Engineer: How does an antibody grip a surface that mixes positive charges, exposed backbone and small hydrophobic patches? That is the problem posed by this bacterial DUF5679 domain-containing protein.

Target: MIKKILAPVQAWILLQGKCVGCGRNLSGAKKVEISGSLQKVICRCSRIYVFDKRRGRYHRATFEEAGYGKN

Starting antibody Fv: VH: QVQLVQSGAEVKETGESLNISCKVSGNSFTVNIISWVRQMPGNGLEWMGRININIDYINYRPSFQGHVTISADKSTSTAYLQWRSLKASDTAMYYCARLRVEFEGDTEIFIGFDIWGQGTMVTVSS VL: EIVMTQSPLTLPVTPGAPASISCRSSQSLLESNGKNALDWYLQKPGQSPQLLIYLASKRASGVPDRFSGSGSGTDFTLKISRVEAEDVGVYYCMQHRSLLDFGQGTRLEIK

A model of the two together, with the target as the first chain:
Amino acid sequence: MIKKILAPVQAWILLQGKCVGCGRNLSGAKKVEISGSLQKVICRCSRIYVFDKRRGRYHRATFEEAGYGKN
Amino acid sequence: QVQLVQSGAEVKETGESLNISCKVSGNSFTVNIISWVRQMPGNGLEWMGRININIDYINYRPSFQGHVTISADKSTSTAYLQWRSLKASDTAMYYCARLRVEFEGDTEIFIGFDIWGQGTMVTVSS
Amino acid sequence: EIVMTQSPLTLPVTPGAPASISCRSSQSLLESNGKNALDWYLQKPGQSPQLLIYLASKRASGVPDRFSGSGSGTDFTLKISRVEAEDVGVYYCMQHRSLLDFGQGTRLEIK
């Protein structure tokens, strides 16, 4: 039950451009270009997101997008 | 089963360079965030900085930035702490420690330093 | 930088008695996910530190249930319900909300 309630709140926090863990603005986070429109966004707390410049939206980095699935 | 194995003790003179290492062995985890922690003789623990080996993302405590260099080799899962010119005040025990990361849904949950290296004693004489 | 203040700095305890260690932070450690970015560590004499408590209140694997953590925001407490001889060492709180900072340590001694 708590997990289901937290998911909509976390989506709302991310829509505001904030880290869903620590709450920092992601606009100031370190950015690494992935492709033409996509940036990896690394929060100061070490949580990782992807920013889609065409849509102006963040999503959580998948395990692969974060680089955790590769040696 | 995961271990952090540090390089051996060092006895150096002021002005010399030094590179000490921390190897992640036995690791089935894909997330390796390694911190360096200094403990000066008779003193408490002092965080120096960290590296996410997977993505080469580094953070320093501001007081250590420019005084040490943190780096890693992803292919060997090894983190490094380097000095260009040692000072007598660098005499200390140096630990590496892994931040354990778990996921609650899509969110990283930081568990803390669940695994520590054995320490590397660095002694710097003038 | 978050200032982490522990008290007391030295804690002599009779074997079998309870012990309590306070840790206060200069800034809130409560993150937007509802979790406190606060750990407790024990460094026994001659050893590397070991994790006792994470997220303010959760025991790490293998830690006896006589250890408990509580608190939120800026005030945190580590309790040992019955101190044993093997509990001797230095206890550190650590924040990891904004980079990392350790408290100055609390030396637990058997008297």

Analyst: Every structure and outcome here is a computed prediction, with no binding measurement behind it. Numbering is sequential along each chain. HC and LC mark the antibody's heavy and light chains, and unprefixed residues belong to the target. Each candidate is compared with the working design, the best so far.

Engineer: True or false: HC Y57L + LC E31Q would boost predicted affinity.

Analyst: False; it falls sharply. HC Tyr57 in CDR-H2 rests against Lys30 and Ile42, while LC Glu31 in CDR-L1 touches Gly21 and Cys22 and forms a salt bridge with Arg47. The candidate gives up a ring and a charge, but has no reliable pose to show which matters.

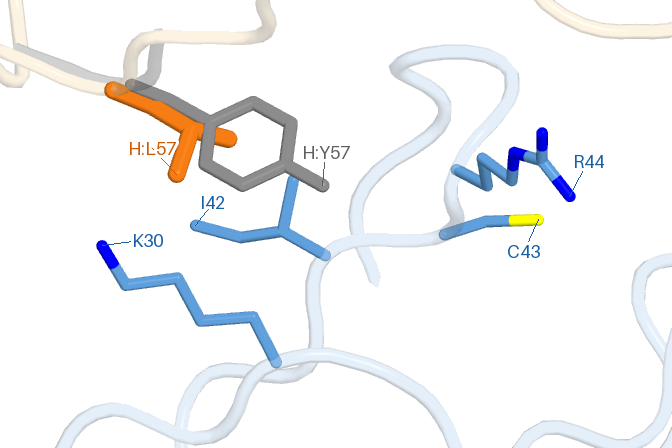
HC Y57L overlaid on the earlier pose near Lys30 and Ile42, with the old side chain gray, the new orange and target residues blue. Here and below, any dashes link polar atoms that lie close in one sampled model; only those that persist from model to model count as bonds in the text.

Engineer: Does HC Y57K + HC D106E raise, lower or preserve predicted binding?

Analyst: It lowers it greatly, and the pose is uncertain. Lysine may be repelled by Lys30. HC Asp106 in CDR-H3 lies against Arg60, hydrogen bonding through its backbone; glutamate keeps the charge but lengthens the reach.

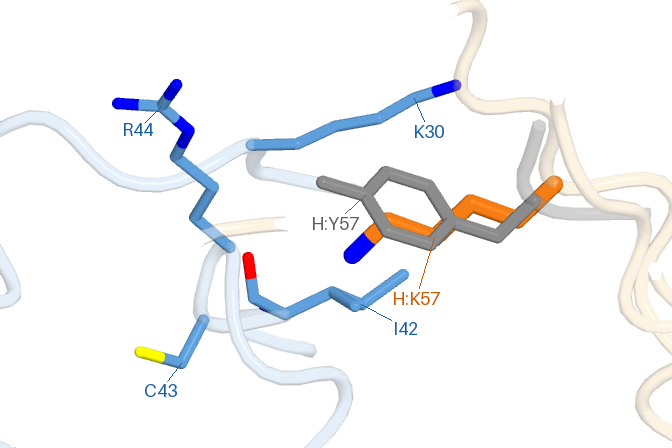
HC Y57K overlaid on the earlier pose near Lys30, Ile42 and Arg44.

Engineer: Any predicted binding penalty from LC R97H + LC S98V?

Analyst: Yes, a heavy one. In CDR-L3, LC Arg97 hydrogen bonds to the Cys22 backbone and, through its own backbone, to Arg24. LC Ser98 only grazes Arg24 and Arg44. Shorter histidine and nonpolar valine may suit this polar patch poorly, though no dependable pose emerges.

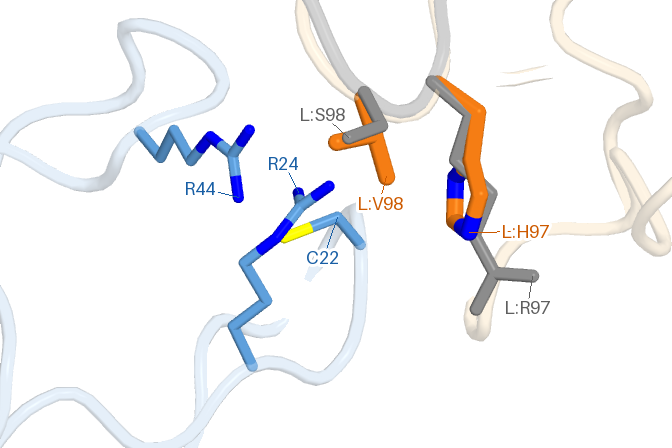
LC R97H + LC S98V overlaid on the earlier pose near Cys22, Arg24 and Arg44.

Engineer: Give me a call on HC D106E + LC E31Y: keep, cut or indifferent?

Analyst: Cut; modelled binding worsens greatly, with no settled pose. Tyrosine cannot reproduce the LC Glu31 salt bridge to Arg47, but the longer acid beside Arg60 could also be responsible.

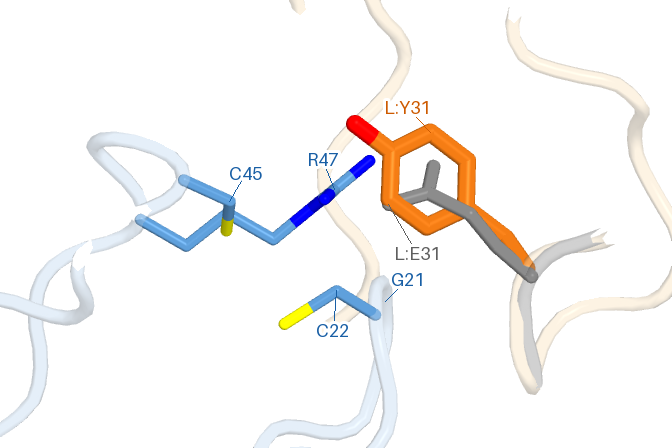
LC E31Y overlaid on the earlier pose near Gly21, Cys22 and Arg47.

Engineer: Does LC R97V impair predicted binding?

Analyst: Yes, severely. This lone swap shows that the model much prefers arginine to valine beside Cys22 and Arg24. Valine lacks its reach, charge and hydrogen bond donors, and the uncertain pose leaves open which counts.

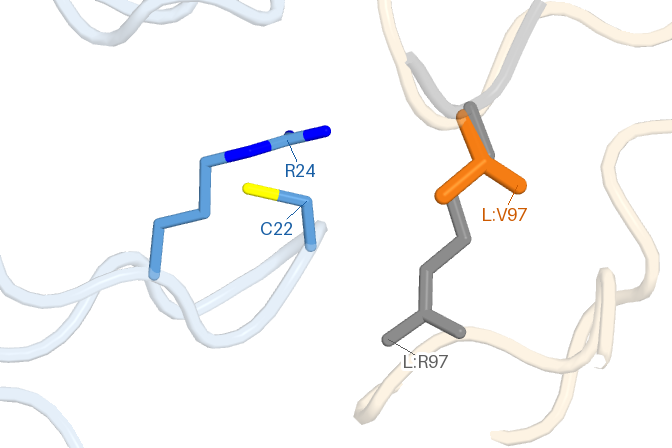
LC R97V overlaid on the earlier pose near Cys22 and Arg24.

Engineer: Assume HC N52K + HC F110W is introduced. Is binding predicted to drop?

Analyst: Yes, steeply. HC Asn52 in CDR-H2 hydrogen bonds to Tyr68, and HC Phe110 in CDR-H3 covers Cys45, Ser46 and Arg47. Both replacements are larger and might crowd those contacts, but the candidate cannot be placed with confidence.

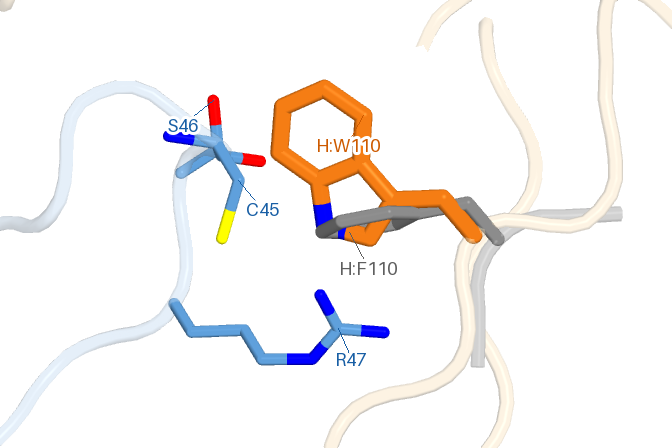
HC F110W overlaid on the earlier pose near Cys45, Ser46 and Arg47.

Engineer: True or false: HC N52R + HC E108M would boost predicted affinity.

Analyst: False; it falls a long way, and the pose is unreliable. HC Glu108 in CDR-H3 lies along Arg47, bonds to it through its backbone, and also hydrogen bonds to the Ile48 backbone. Removing this acid while adding arginine near Tyr68 probably suits a basic target poorly.

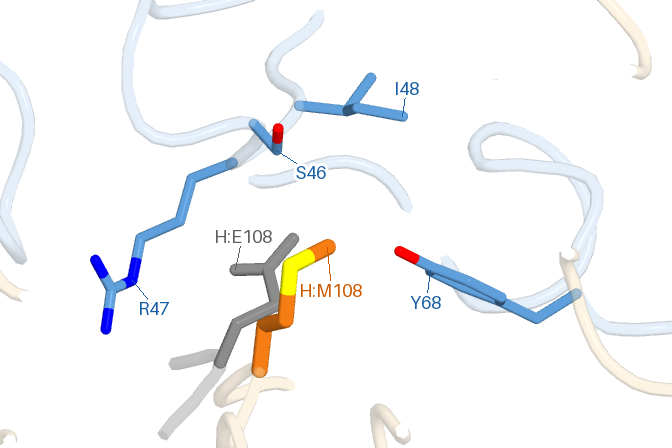
HC E108M near Ser46, Arg47, Ile48 and Tyr68.

Engineer: Does HC F110L + LC E31R raise, lower or preserve predicted binding?

Analyst: It lowers it. Leucine removes the ring covering Cys45 through Arg47, and arginine puts a like charge where Arg47 had an acidic partner. Either could hurt, and there is no trustworthy pose to consult.

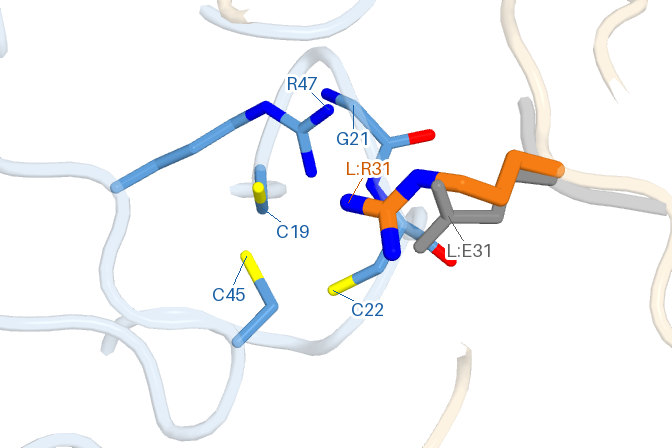
LC E31R overlaid on the earlier pose near Gly21, Cys22 and Arg47.

Engineer: Any predicted binding penalty from LC S98D?

Analyst: None; it's a bonus, and this becomes the working design. Where serine only grazes Arg24 and Arg44, aspartate forms salt bridges with both, which likely explains the gain. LC Arg97 loses its bond to the Cys22 backbone, so that bond alone seems not to explain the preference for arginine there.

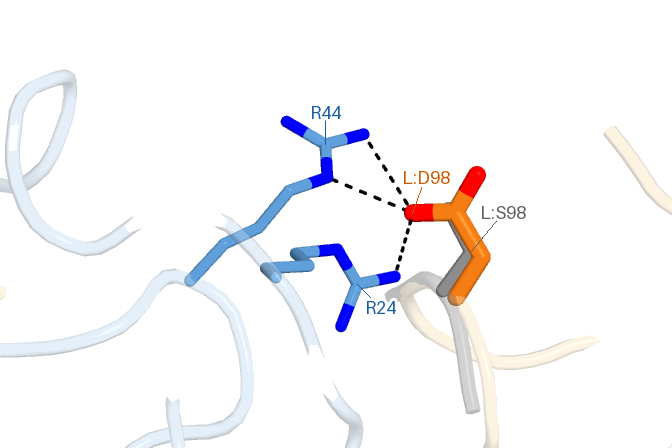
LC S98D near Arg24 and Arg44.

Engineer: Keep, cut or indifferent on HC Y57R + HC F110M?

Analyst: Cut; predicted binding is much weaker and the pose unresolved. The rings against Lys30 and Ile42 and against Cys45 through Arg47 both become flexible chains. Flat surfaces may fit better, though neither swap is isolated.

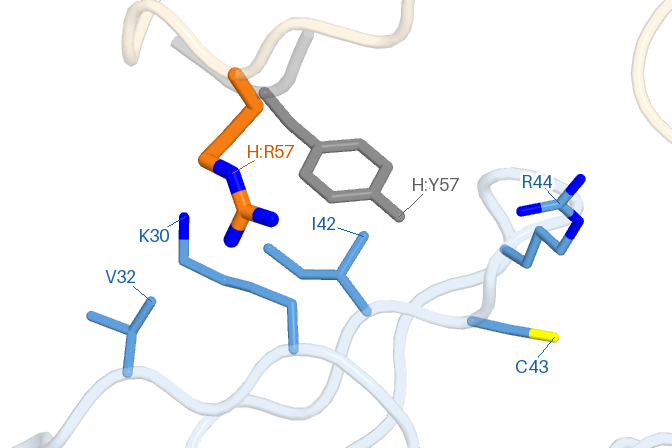
HC Y57R overlaid on the earlier pose near Lys30, Ile42 and Arg44.

Engineer: Does HC G105H + LC S32V impair predicted binding?

Analyst: No, it improves it, and both swaps join the working design. LC Val32 in CDR-L1 keeps serine's backbone bond to Gly21 and adds packing against Ile13, Gly21, Cys22 and Gly23. In CDR-H3, HC His105 brushes Lys3 and Gln10, where glycine has no stable contact. HC Ile55 also picks up contact with Ile48. Valine's nonpolar fit is a plausible cause, but the credit belongs to the pair.

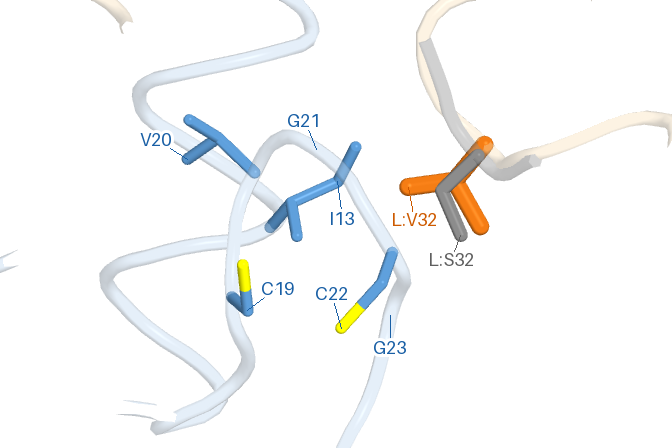
LC S32V near Ile13, Gly21, Cys22 and Gly23.

Engineer: Assume HC F110V + LC V32W. Is binding predicted to drop?

Analyst: Yes, drastically, with no credible pose. Valine may be too small to cover Cys45 through Arg47, and tryptophan too large for the spot by Ile13 and Gly21.

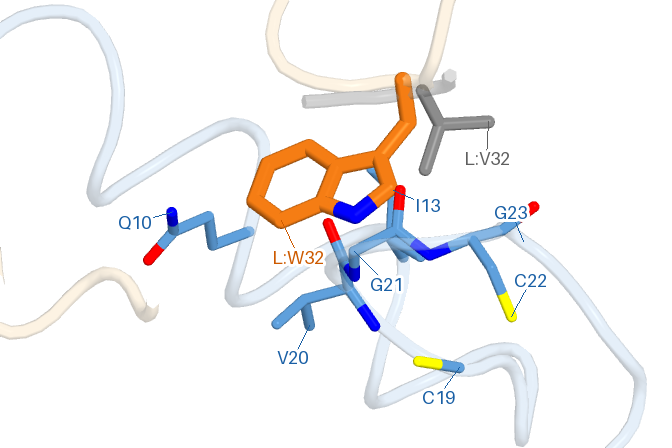
LC V32W overlaid on the earlier pose near Ile13, Gly21 and Gly23.

Engineer: True or false: HC E108W would boost predicted affinity.

Analyst: False; it goes down. Tryptophan keeps the backbone bond to Arg47 and lies against Ser46, Arg47, Ile48 and Tyr68. However, it forfeits glutamate's bond to the Ile48 backbone and the salt bridge it now makes with Arg60, while HC Phe110 loses Ser46. Extra packing apparently cannot replace the acid.

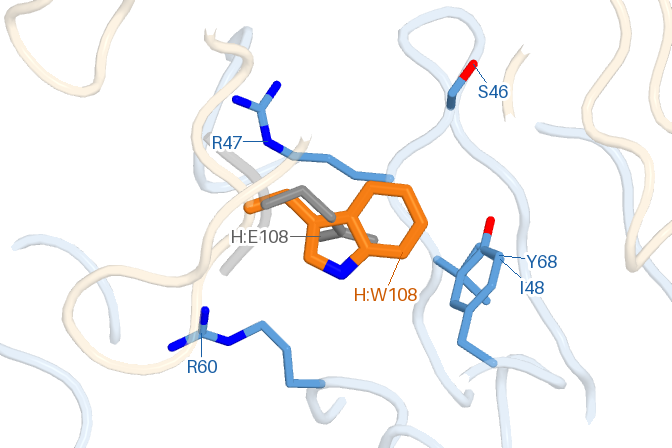
HC E108W near Arg47, Ile48, Arg60 and Tyr68.

Engineer: Does HC R100D + HC T107P raise, lower or preserve predicted binding?

Analyst: It raises it, and both CDR-H3 swaps enter the working design. HC Pro107 extends threonine's contact with Val20 to Gly21. HC Phe103 gains a backbone bond to Arg60 and packing on Arg60 and Thr62. Lost are the HC Asp106 backbone bond to Arg60, the HC Glu108 bond to Ile48 and the LC Glu31 contact with Gly21. Neither residue at HC 100 steadily touches the target. Proline may stiffen the loop and aspartate may improve overall charge, but their shares are unknown.

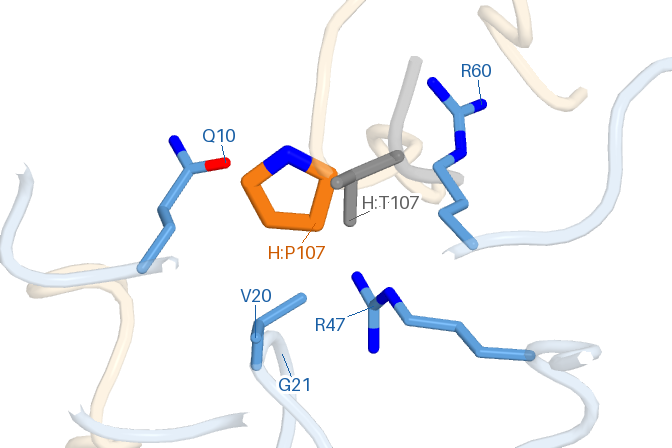
HC T107P near Val20, Gly21 and Arg60.

Engineer: Any predicted binding penalty from HC D106Q + LC E31L?

Analyst: Yes, a large one. HC Asp106 now has a backbone bond to Gln10 and a salt bridge with Arg60. Glutamine keeps the former but offers Arg60 only a hydrogen bond. HC Phe103 and HC His105 lose their backbone bonds to Arg60, suggesting a loosened loop despite added LC Val32 contacts with Val20 and Gly21. At LC 31, both glutamate and leucine touch just Cys22.

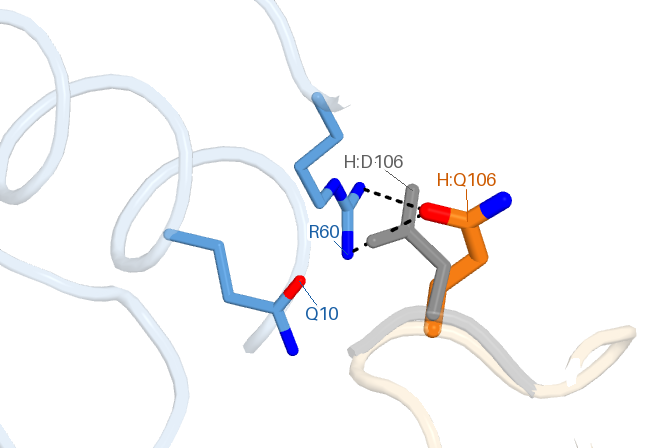
HC D106Q near Gln10 and Arg60.

Engineer: Your call on HC D106Y + LC E31Q: keep, cut or indifferent?

Analyst: Cut; modelled binding worsens. Tyrosine leans on Gln10 and Arg60 without aspartate's backbone bond or salt bridge, and HC Phe103 lets go of Arg60 and Thr62. LC Gln31 still touches Cys22, and LC Asp98 gains packing on Arg24. Lost charge pairing is a likely factor, although both acids change together.

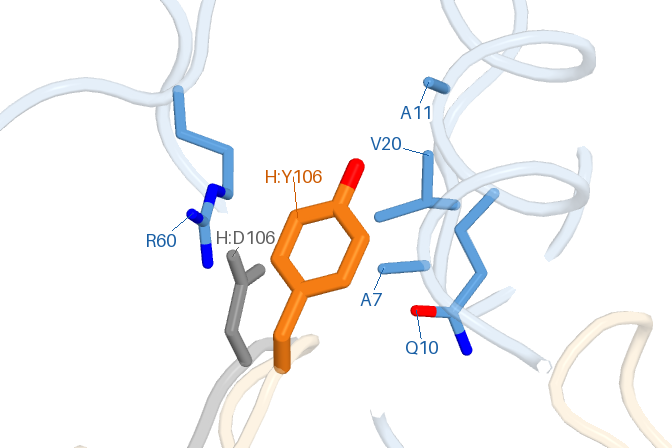
HC D106Y near Gln10, Val20 and Arg60.

Engineer: Does HC I55L + HC F110I impair predicted binding?

Analyst: Yes, badly. In CDR-H2, HC Leu55 keeps isoleucine's contact with Ile42 but trades Ile48 for Tyr68. HC Ile110 holds Cys45 and Arg47 but misses Ser46. LC Glu31 and LC Val32 gain contact with Gly21, while HC Pro107 loses it and HC Phe103 leaves Arg60. Shape seems to matter even among hydrophobic residues.

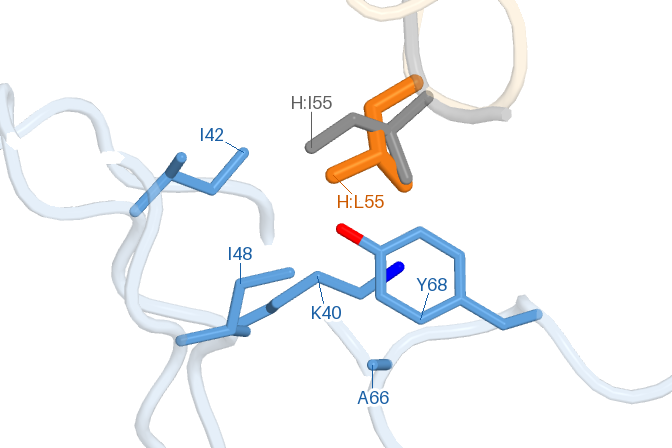
HC I55L near Ile42, Ile48 and Tyr68.

Engineer: Assume HC P107N + LC E31V. Is binding predicted to drop?

Analyst: Yes, sharply. Asparagine only skims Gln10, Val20, Arg47 and Arg60, without proline's packing on Val20 and Gly21. LC Val31 leaves Cys22 and just brushes Gly21. HC Glu108 recovers its Ile48 bond, but HC Phe103 loses Arg60 and Thr62, which may reflect a change in loop shape.

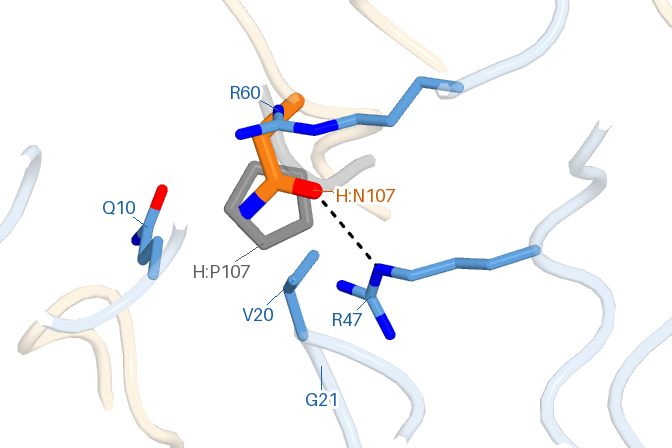
HC P107N near Gln10, Val20, Gly21 and Arg60.

Engineer: Which design comes out best overall?

Analyst: The one carrying HC R100D + HC G105H + HC T107P + LC S32V + LC S98D. It is predicted to bind far better than the starting antibody, with a confidently modelled interface.

Final sequences: VH: QVQLVQSGAEVKETGESLNISCKVSGNSFTVNIISWVRQMPGNGLEWMGRININIDYINYRPSFQGHVTISADKSTSTAYLQWRSLKASDTAMYYCARLDVEFEHDPEIFIGFDIWGQGTMVTVSS VL: EIVMTQSPLTLPVTPGAPASISCRSSQSLLEVNGKNALDWYLQKPGQSPQLLIYLASKRASGVPDRFSGSGSGTDFTLKISRVEAEDVGVYYCMQHRDLLDFGQGTRLEIK

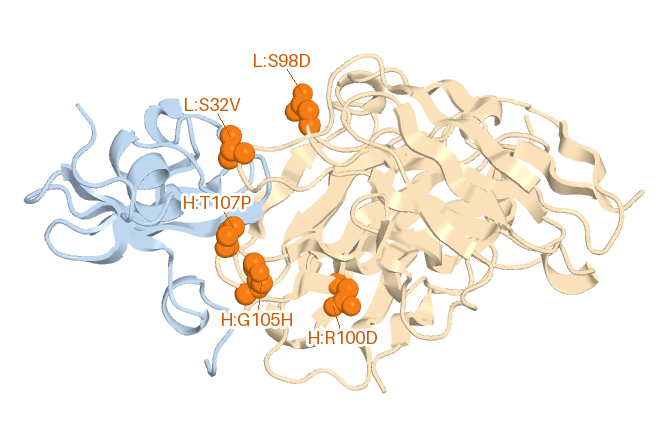
The final complex, with the target pale blue, the binder pale orange and the changed side chains as orange spheres.

Engineer: What does this target want from a binder?

Analyst: The predictions favor acids facing its arginines: LC Asp98 at Arg24 and Arg44, HC Asp106 at Arg60, and HC Glu108 at Arg47 and Arg60. Arg60 also takes backbone bonds from HC Phe103 and HC His105. They favor compact nonpolar residues along Val20 through Gly23, namely HC Pro107 and LC Val32, and well-shaped packing from HC Ile55, HC Tyr57 and HC Phe110 across the Ile42 to Ile48 stretch. HC Asn52 supplies a small polar partner for Tyr68, and LC Arg97 and LC Glu31 are best retained.

They disfavor removing interface acids, adding positive charge beside the target's own, replacing the aromatic rings, and putting bulk at LC 32. The firmest lessons concern LC 97, LC 98 and HC 108, where swaps stand alone; the others rest on pairs or on modelled contacts.